The binder covers a patch of lipoprotein LpqN made of several strands, the loops around them and one side of a helix. The surface mixes aromatic and aliphatic side chains with polar and charged ones.

Target sequence: MPELSYPSDTFPGPPSVTLDAPDTWGPVRVGGTLLACRKIESDDSFAPNVVVRGFQRTSDFTMRSAVAELKDFVDRQPEGSLDDPFEIELGEVPFVGVNVSWNDPEIGTIVQIHLFAGSRRGRVVDLVQATGSVGGAGAEAGYAEVQQILQTVRVST

Starting design, a 67-residue minibinder: SLASAFYYYIGSGEEGERKFLRLFEEARKKYPEIPEEYIDDPYELFEWLGRNASKEDQLRFRRIMLS

Folding the sequences together gives this model.
């Protein structure tokens, strides 16, 4: 009698995600996310952070759909800006990346890097979205760290 | 905006969690149609409020998070 298993090729599970965070960063538990981390010892301003979320979408979903959803969000923000998407390969997995920014009257400029990876499995697409966020006075230093962390993201199924 | 508040919440640690629970209570009082399970999905709550709450309420909810 053959073994049935989950996850398996017949019964796929959610994607596995890893990233490396520096010792100056710590994990944070956030409901609805696969994982998240933030810079420890940030002052009262916006602490740089990285969040990874996973979704299932219908089989007609594309990375253009993911970018369109992000554009809708950004267009609602004060002075929202979304740069042209770019492609990057991390651990042999293709990602679509998007840089966005907007202004917040109390926090200041918020800048994000979003990385999307999708894998098609029959009637669904598994979407992973890694988001690095910085804001306020420390944004330049935080941005470099966020970029470094995001480059370590690995997705497998 | 409430989107800014979400990413600020992630950076705020334990203080952010306390503010989020207060926000959730206030939001459900005004908008009882908000699913109860959004207590476990802050992103969905913030997204729902940004799409469905009045501008005045969105400012009030934001103040809870940024106070």
């Amino acid at each position: 009698m053959p073994e049935l298993s989950y996850p398996s090729d017949t019964f796929p599970g959610p994607p596995s995600v890893t990233l490396d965070a520096p010792d100056t960063w710590g994990p944070v538990r956030v409901g609805g996310t696969l994982l998240a981390c933030r810079k420890i010892e940030s002052d009262d301003s916006f602490a740089p952070n990285v969040v990874v979320r996973g979704f299932q979408r219908t089989s007609d979903f594309t990375m253009r759909s993911a970018v369109a959803e992000l554009k809708d969000f950004v267009d609602r923000q004060p002075e929202g800006s979304l740069d042209d998407p770019f492609e990057i390969e991390l651990g042999e997995v293709p990602f679509v990346g998007v840089n966005v920014s907007w202004n917040d009257p109390e926090i200041g400029t918020i800048v994000q890097i979003h990385l999307f990876a999708g894998s098609r499995r029959g009637r669904v697409v598994d979407l992973v979205q890694a988001t690095g966020s910085v804001g306020g006075a420390g944004a330049e230093a935080g941005y470099a760290e966020v970029q470094q962390i995001l480059q370590t993201v690995r997705v497998s199924t | 905006s409430l989107a800014s508040a979400f990413y600020y919440y992630i950076g705020s640690g334990e203080e952010g969690e306390r503010k989020f629970l207060r926000l959730f209570e206030e939001a459900r009082k005004k908008y009882p149609e908000i699913p109860e399970e959004y207590i476990d999905d802050p992103y969905e709550l913030f997204e729902w409020l940004g799409r469905n709450a009045s501008k005045e309420d969105q400012l009030r909810f934001r103040r809870i998070m940024l106070s």

The structures and binding effects described here are inferred by computation, not observed. Every substitution is in the binder, and each variant is compared with the running best, initially the starting design.

## Positions 3, 4 and 7

In the binder's first helix, A3 rests on target F73, S4 hydrogen-bonds to target W102 and D104, and Y7 contacts target F46, N49, Q112, T131 and S133. What do A3F, S4Y and Y7I do together?

Prediction: The variant ranks worse and has no reliable pose. Two enlarged side chains may crowd the interface, but no single substitution can be blamed.

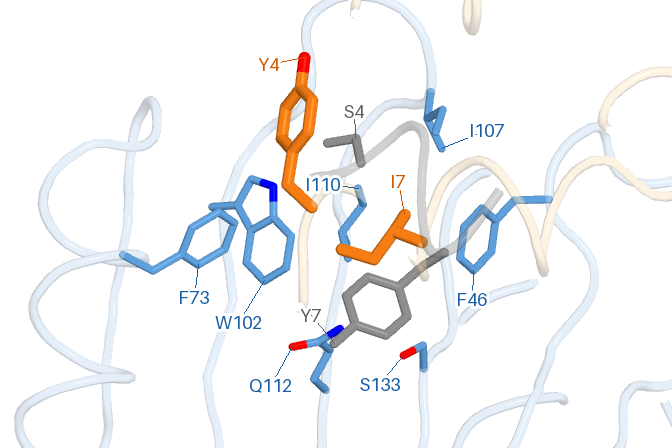
Y7I and S4Y near target F46, F73 and W102, with old side chains gray, new ones orange and target residues blue. Here and below, any dashes link polar atoms that lie close in one sampled model; some don't hold up in repeat predictions, and the text doesn't count them.

## The hydroxyl at position 8

Y8 lies against target S45, F46 and I107. Does Y8F, which removes its hydroxyl, matter?

Prediction: The substitution is predicted to be neutral and is not kept. Phenylalanine touches the same residues, suggesting that the ring does the packing.

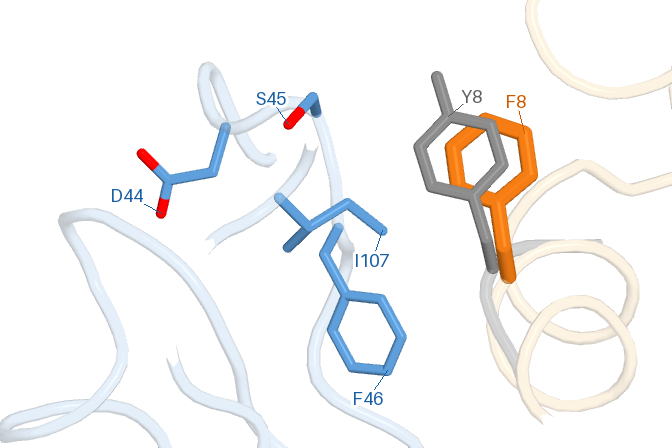
Y8F beside target S45, F46 and I107.

## Positions 8, 43 and 47

Y8V removes that ring. In helix 4, Y43Q replaces a ring lying on target R53, and E47D shortens an acid paired with target R76. How does the trio fare?

Prediction: It ranks worse, and its placement is uncertain. Lost packing or reduced reach could be responsible.

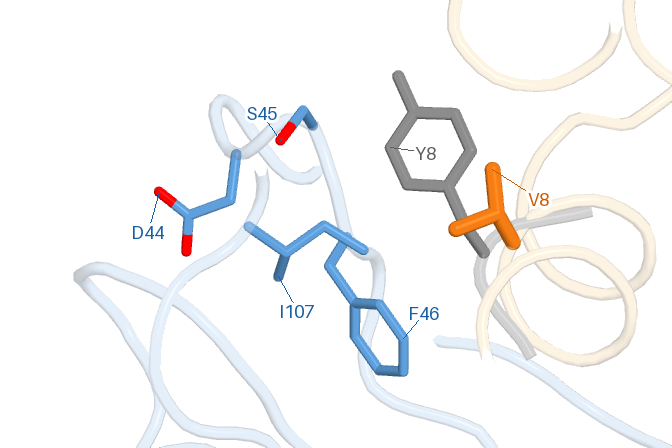
Y8V with target S45, F46 and I107.

## Positions 10, 51 and 66

I10 touches target N49 and V51, R51 forms a salt bridge with target D72, and L66 leans on target E106. What follows from I10V, R51L and L66K?

Prediction: A large predicted loss follows, with no trustworthy pose. Leucine cannot make the salt bridge, though that is only one possible cause.

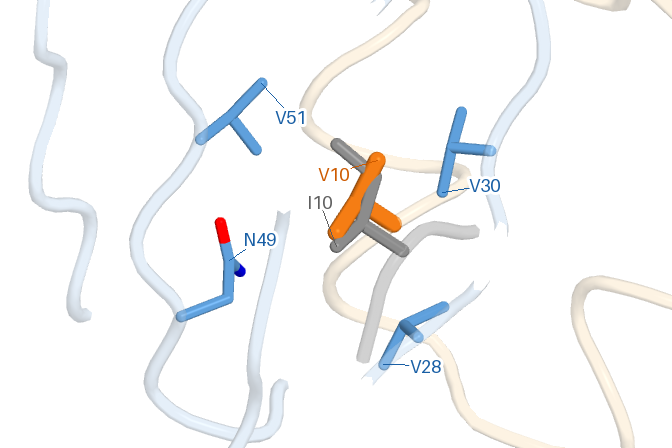
I10V near target V30, N49 and V51.

## Position 4 alone

S4 hydrogen-bonds to target W102 and D104. Can S4Y supply its hydroxyl from a larger side chain?

Prediction: Predicted affinity is lower, and no clear binding arrangement emerges. There is probably too little room for a ring beside target W102.

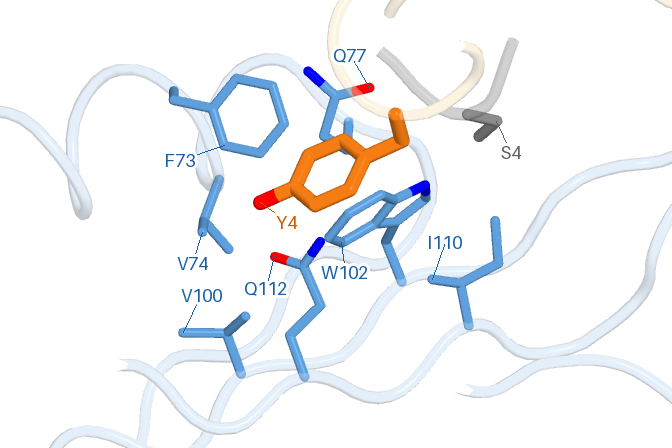
S4Y, laid onto the earlier design's pose, among target F73, Q77 and W102.

## A ring at position 10

I10 meets the target's strands at N49 and V51. What happens with I10Y?

Prediction: The variant ranks far worse and cannot be placed with confidence. A long, rigid side chain may hold the helix off the strands.

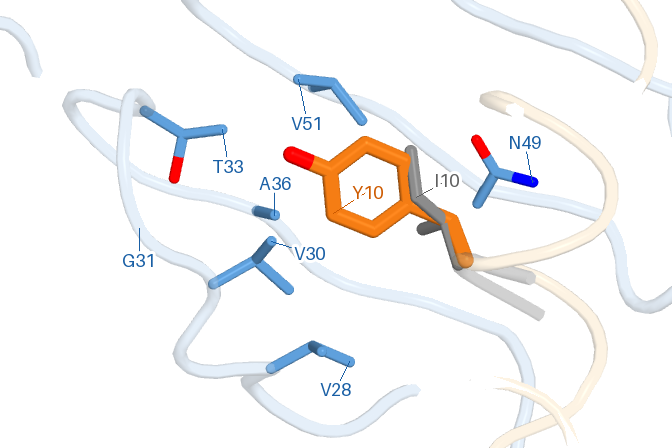
I10Y with target V30, A36, N49 and V51.

## Positions 8, 44 and 62

Y8 contacts target S45, F46 and I107, E44 pairs with target R53, and R62 pairs with target D104 and E106. What about Y8L, E44D and R62P?

Prediction: The combination is predicted to be deleterious, leaving the pose unresolved. Proline removes a charge and may disturb helix 5, but the other substitutions could also contribute.

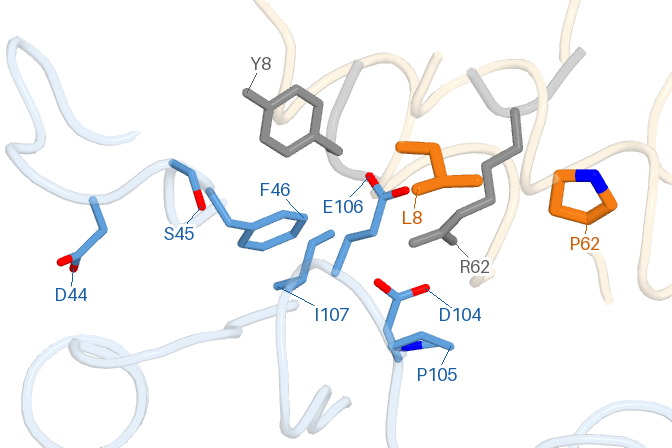
Y8L and R62P near target F46, D104, E106 and I107.

## Positions 1, 9 and 10

S1 hydrogen-bonds to target Q77, Y9 grazes target V30, and I10 sits on target N49 and V51. Where do S1K, Y9F and I10M lead?

Prediction: Predicted affinity is much lower, without a dependable pose. Methionine's length could repeat the suspected crowding of I10Y, although it is not tested alone.

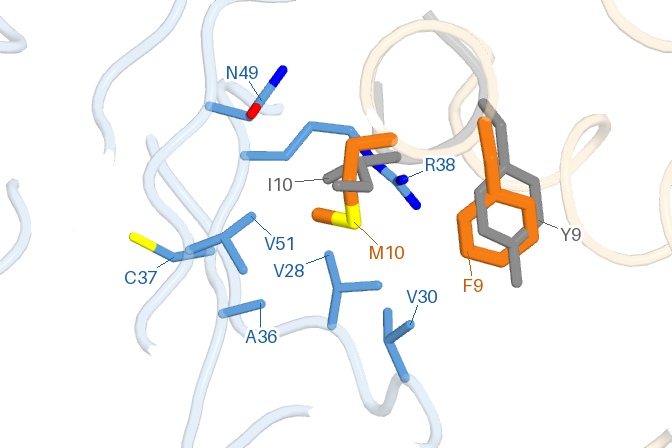
I10M and Y9F near target V30, N49 and V51.

## Positions 8, 10 and 11

G11 only brushes target R38, A47 and N49. What if G11S joins Y8F, beside target F46, and I10V, beside target V51?

Prediction: The variant ranks better and becomes the running best. F8 retains target F46 and I107, V10 retains target N49 and V51, and S11 now packs against target F46 and A47. Binder Y9 also settles onto target V30.

Since Y8F alone is neutral, filling the space at position 11 or trimming position 10 may explain the gain, but their effects cannot be separated. The earlier loss involving I10V may therefore come from R51L or L66K.

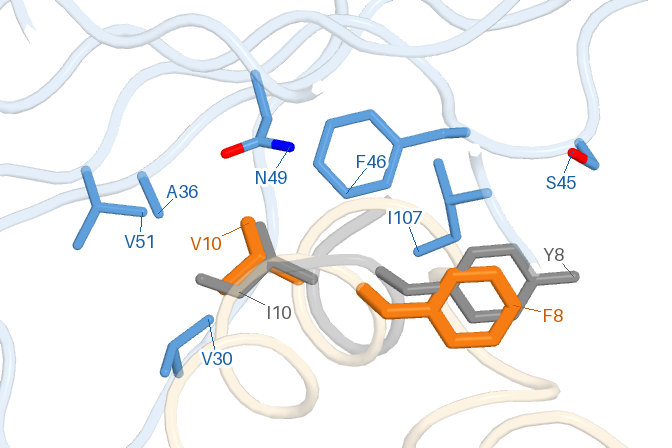
I10V and Y8F with target F46, N49, V51 and I107.

## Positions 3, 4 and 7 again

A3 touches target F73, S4 meets target W102 and D104, and Y7 contacts target F46, N49, Q112 and T131. Do A3Y, S4L and Y7A suit these sites?

Prediction: The predicted loss is large, and no convincing pose is found. Added bulk at two positions and a missing ring at the third are all plausible causes.

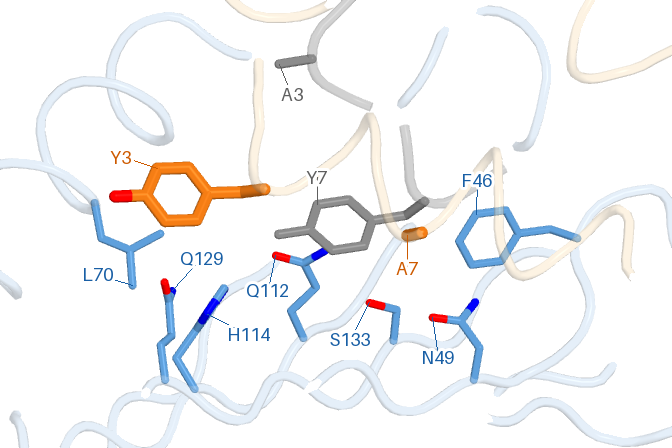
Y7A and A3Y with target F46, Q112 and H114.

## The ring at position 6

F6 lies on target V30 and V51. Can the imidazole of F6H stand in?

Prediction: The variant ranks much worse, with its position on the target in doubt. Two valines offer a polar ring no side-chain hydrogen bonds, which probably favors phenylalanine.

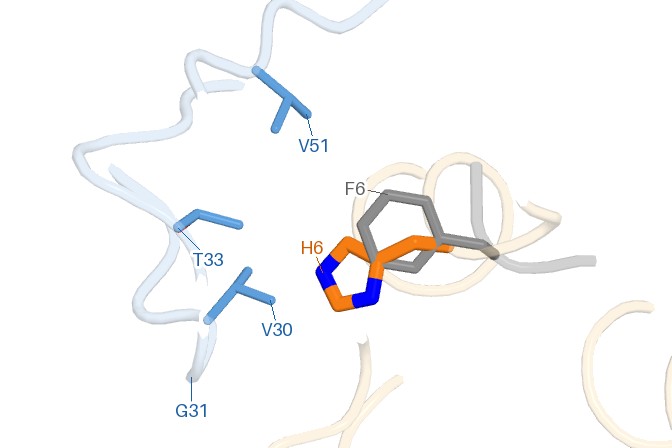
F6H beside target V30 and V51.

## Proline in helix 4

P42 sits against G31 in a target loop. What does P42L do?

Prediction: It is predicted to be strongly deleterious and yields no settled pose. Compact proline may suit the close approach to the target's backbone, or help shape the start of its own helix.

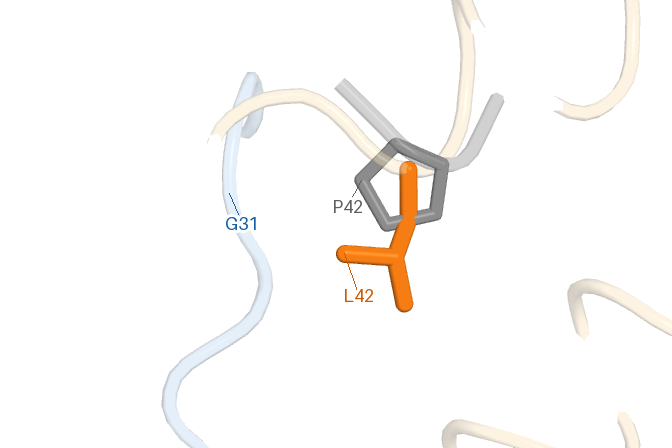
P42L next to target G31.

## An isomer at position 2

L2 has no lasting contact with the target. Does L2I make any difference?

Prediction: It brings a large predicted gain and joins the running best. I2 also lacks steady target contact, but its neighbours rearrange. Binder S1 trades its hydrogen bond to target Q77 for packing and a backbone hydrogen bond with target R76, while S4 gains target F73. Hydrogen bonds from S4 to target D104 and Y7 to target N49 disappear. The helix may sit differently, though these exchanges do not clearly explain the size of the gain.

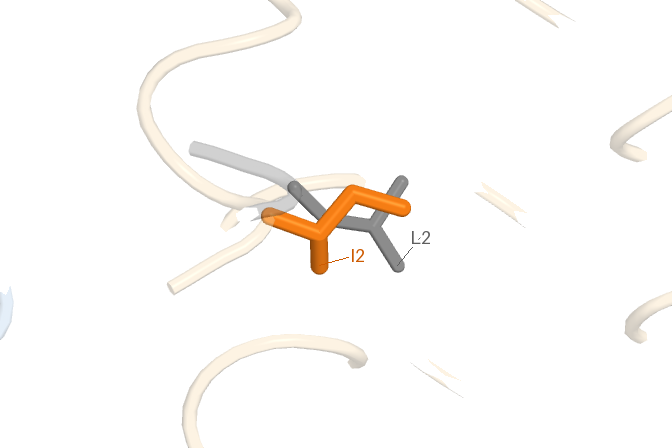
L2I, with no target residue close enough to draw.

## Position 12

S12 makes only glancing contact with target R38. What comes of S12L?

Prediction: Predicted affinity is higher, and S12L is carried forward. Leucine hardly touches target R38 either, but binder Y7 recovers its backbone hydrogen bond to target N49. The effect is probably indirect, perhaps through leucine's greater preference for helices.

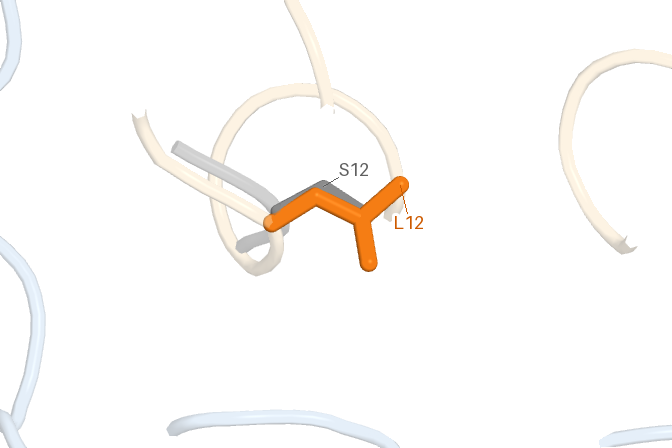
L12 replacing S12, with no target residue near enough to show.

## Positions 4, 11 and 47

S4 now contacts target F73, Q77 and W102, S11 meets target R38, F46 and A47, and E47 pairs with target R76. How do S4Y, S11L and E47D fare?

Prediction: The variant ranks far worse and lacks a credible pose. S4Y is already unfavorable alone in the starting design, so the other two cannot be judged individually.

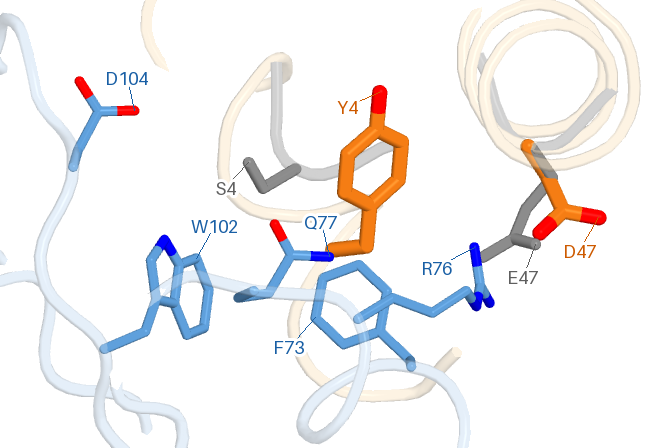
S4Y and E47D, laid onto the earlier design's pose, near target F73, R76 and W102.

## Position 7 alone

Y7 packs against target F46, Q112 and T131 and makes a backbone hydrogen bond with target N49. Is Y7I an adequate replacement?

Prediction: Predicted affinity falls sharply. Isoleucine keeps target F46 and picks up target W102 and I110, but loses the other partners, and binder S1 leaves target R76. Tyrosine's reach and polar tip probably suit this partly polar site better.

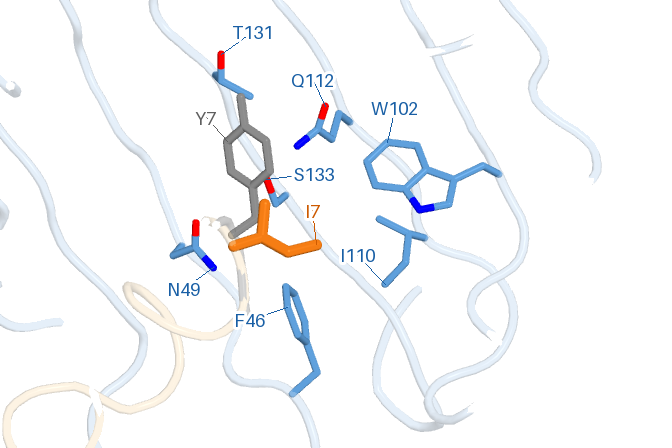
Y7I among target F46, W102, Q112 and T131.

## The charge at position 47

E47 forms a salt bridge with target R76. What does E47S change?

Prediction: The variant ranks worse. Serine holds no steady target contact, and binder S1 also loses target R76. A long acid may both complement that arginine and help position it.

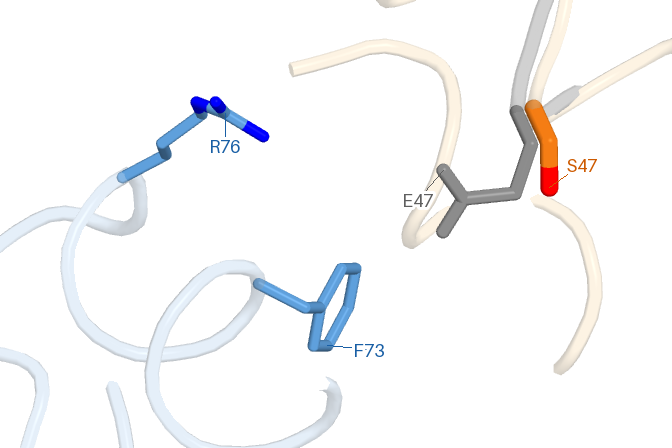
E47S near target F73 and R76.

## Position 3 alone

A3 rests on target F73. What happens when A3Q lengthens it?

Prediction: The substitution is predicted to be highly deleterious. Glutamine still touches target F73, but binder S4 loses that contact and S1 loses target R76. The extra length probably displaces the start of the helix.

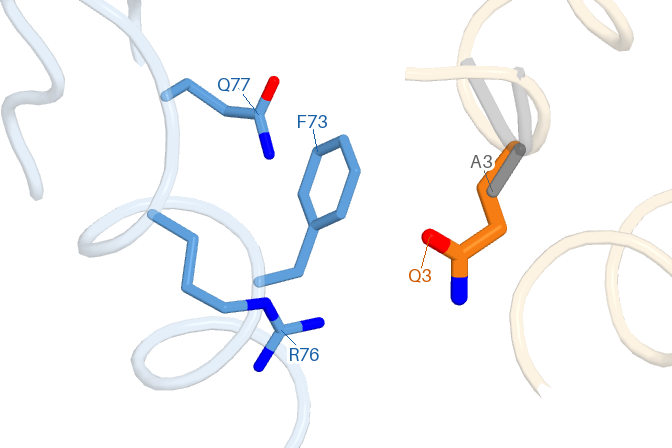
A3Q with target F73, R76 and Q77.

## What this target wants

The best design overall carries L2I, Y8F, I10V, G11S and S12L. It ranks far better than the start and has a confidently modelled interface.

Final sequence: SIASAFYFYVSLGEEGERKFLRLFEEARKKYPEIPEEYIDDPYELFEWLGRNASKEDQLRFRRIMLS

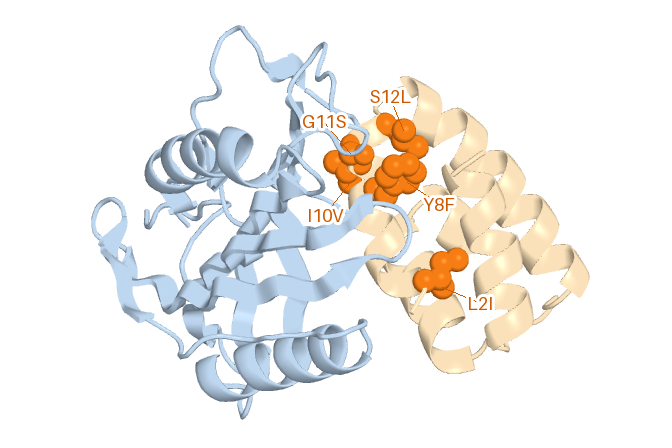
The final complex, with the target pale blue, the binder pale orange and side chains that differ from the start as orange spheres.

The predictions favor an interface carried largely by the binder's first helix. It needs small side chains at positions 3 and 4, near target F73 and W102, phenylalanine at 6 over target V30 and V51, and tyrosine at 7 reaching target Q112 and T131. Either phenylalanine or tyrosine serves at 8, against target F46 and I107. Valine at 10 and serine at 11 are favored as part of a combination. Isoleucine at 2 and leucine at 12 help despite little direct contact.

Elsewhere, the predictions favor proline at 42 against target G31 and glutamate at 47 opposite target R76. Binder R51 and R62 retain salt bridges to target D72 and D104, though neither is tested alone. The changes to avoid are added bulk at 3, 4, 10 or 42, a polar ring at 6, loss of the ring at 7 and loss of the acid at 47.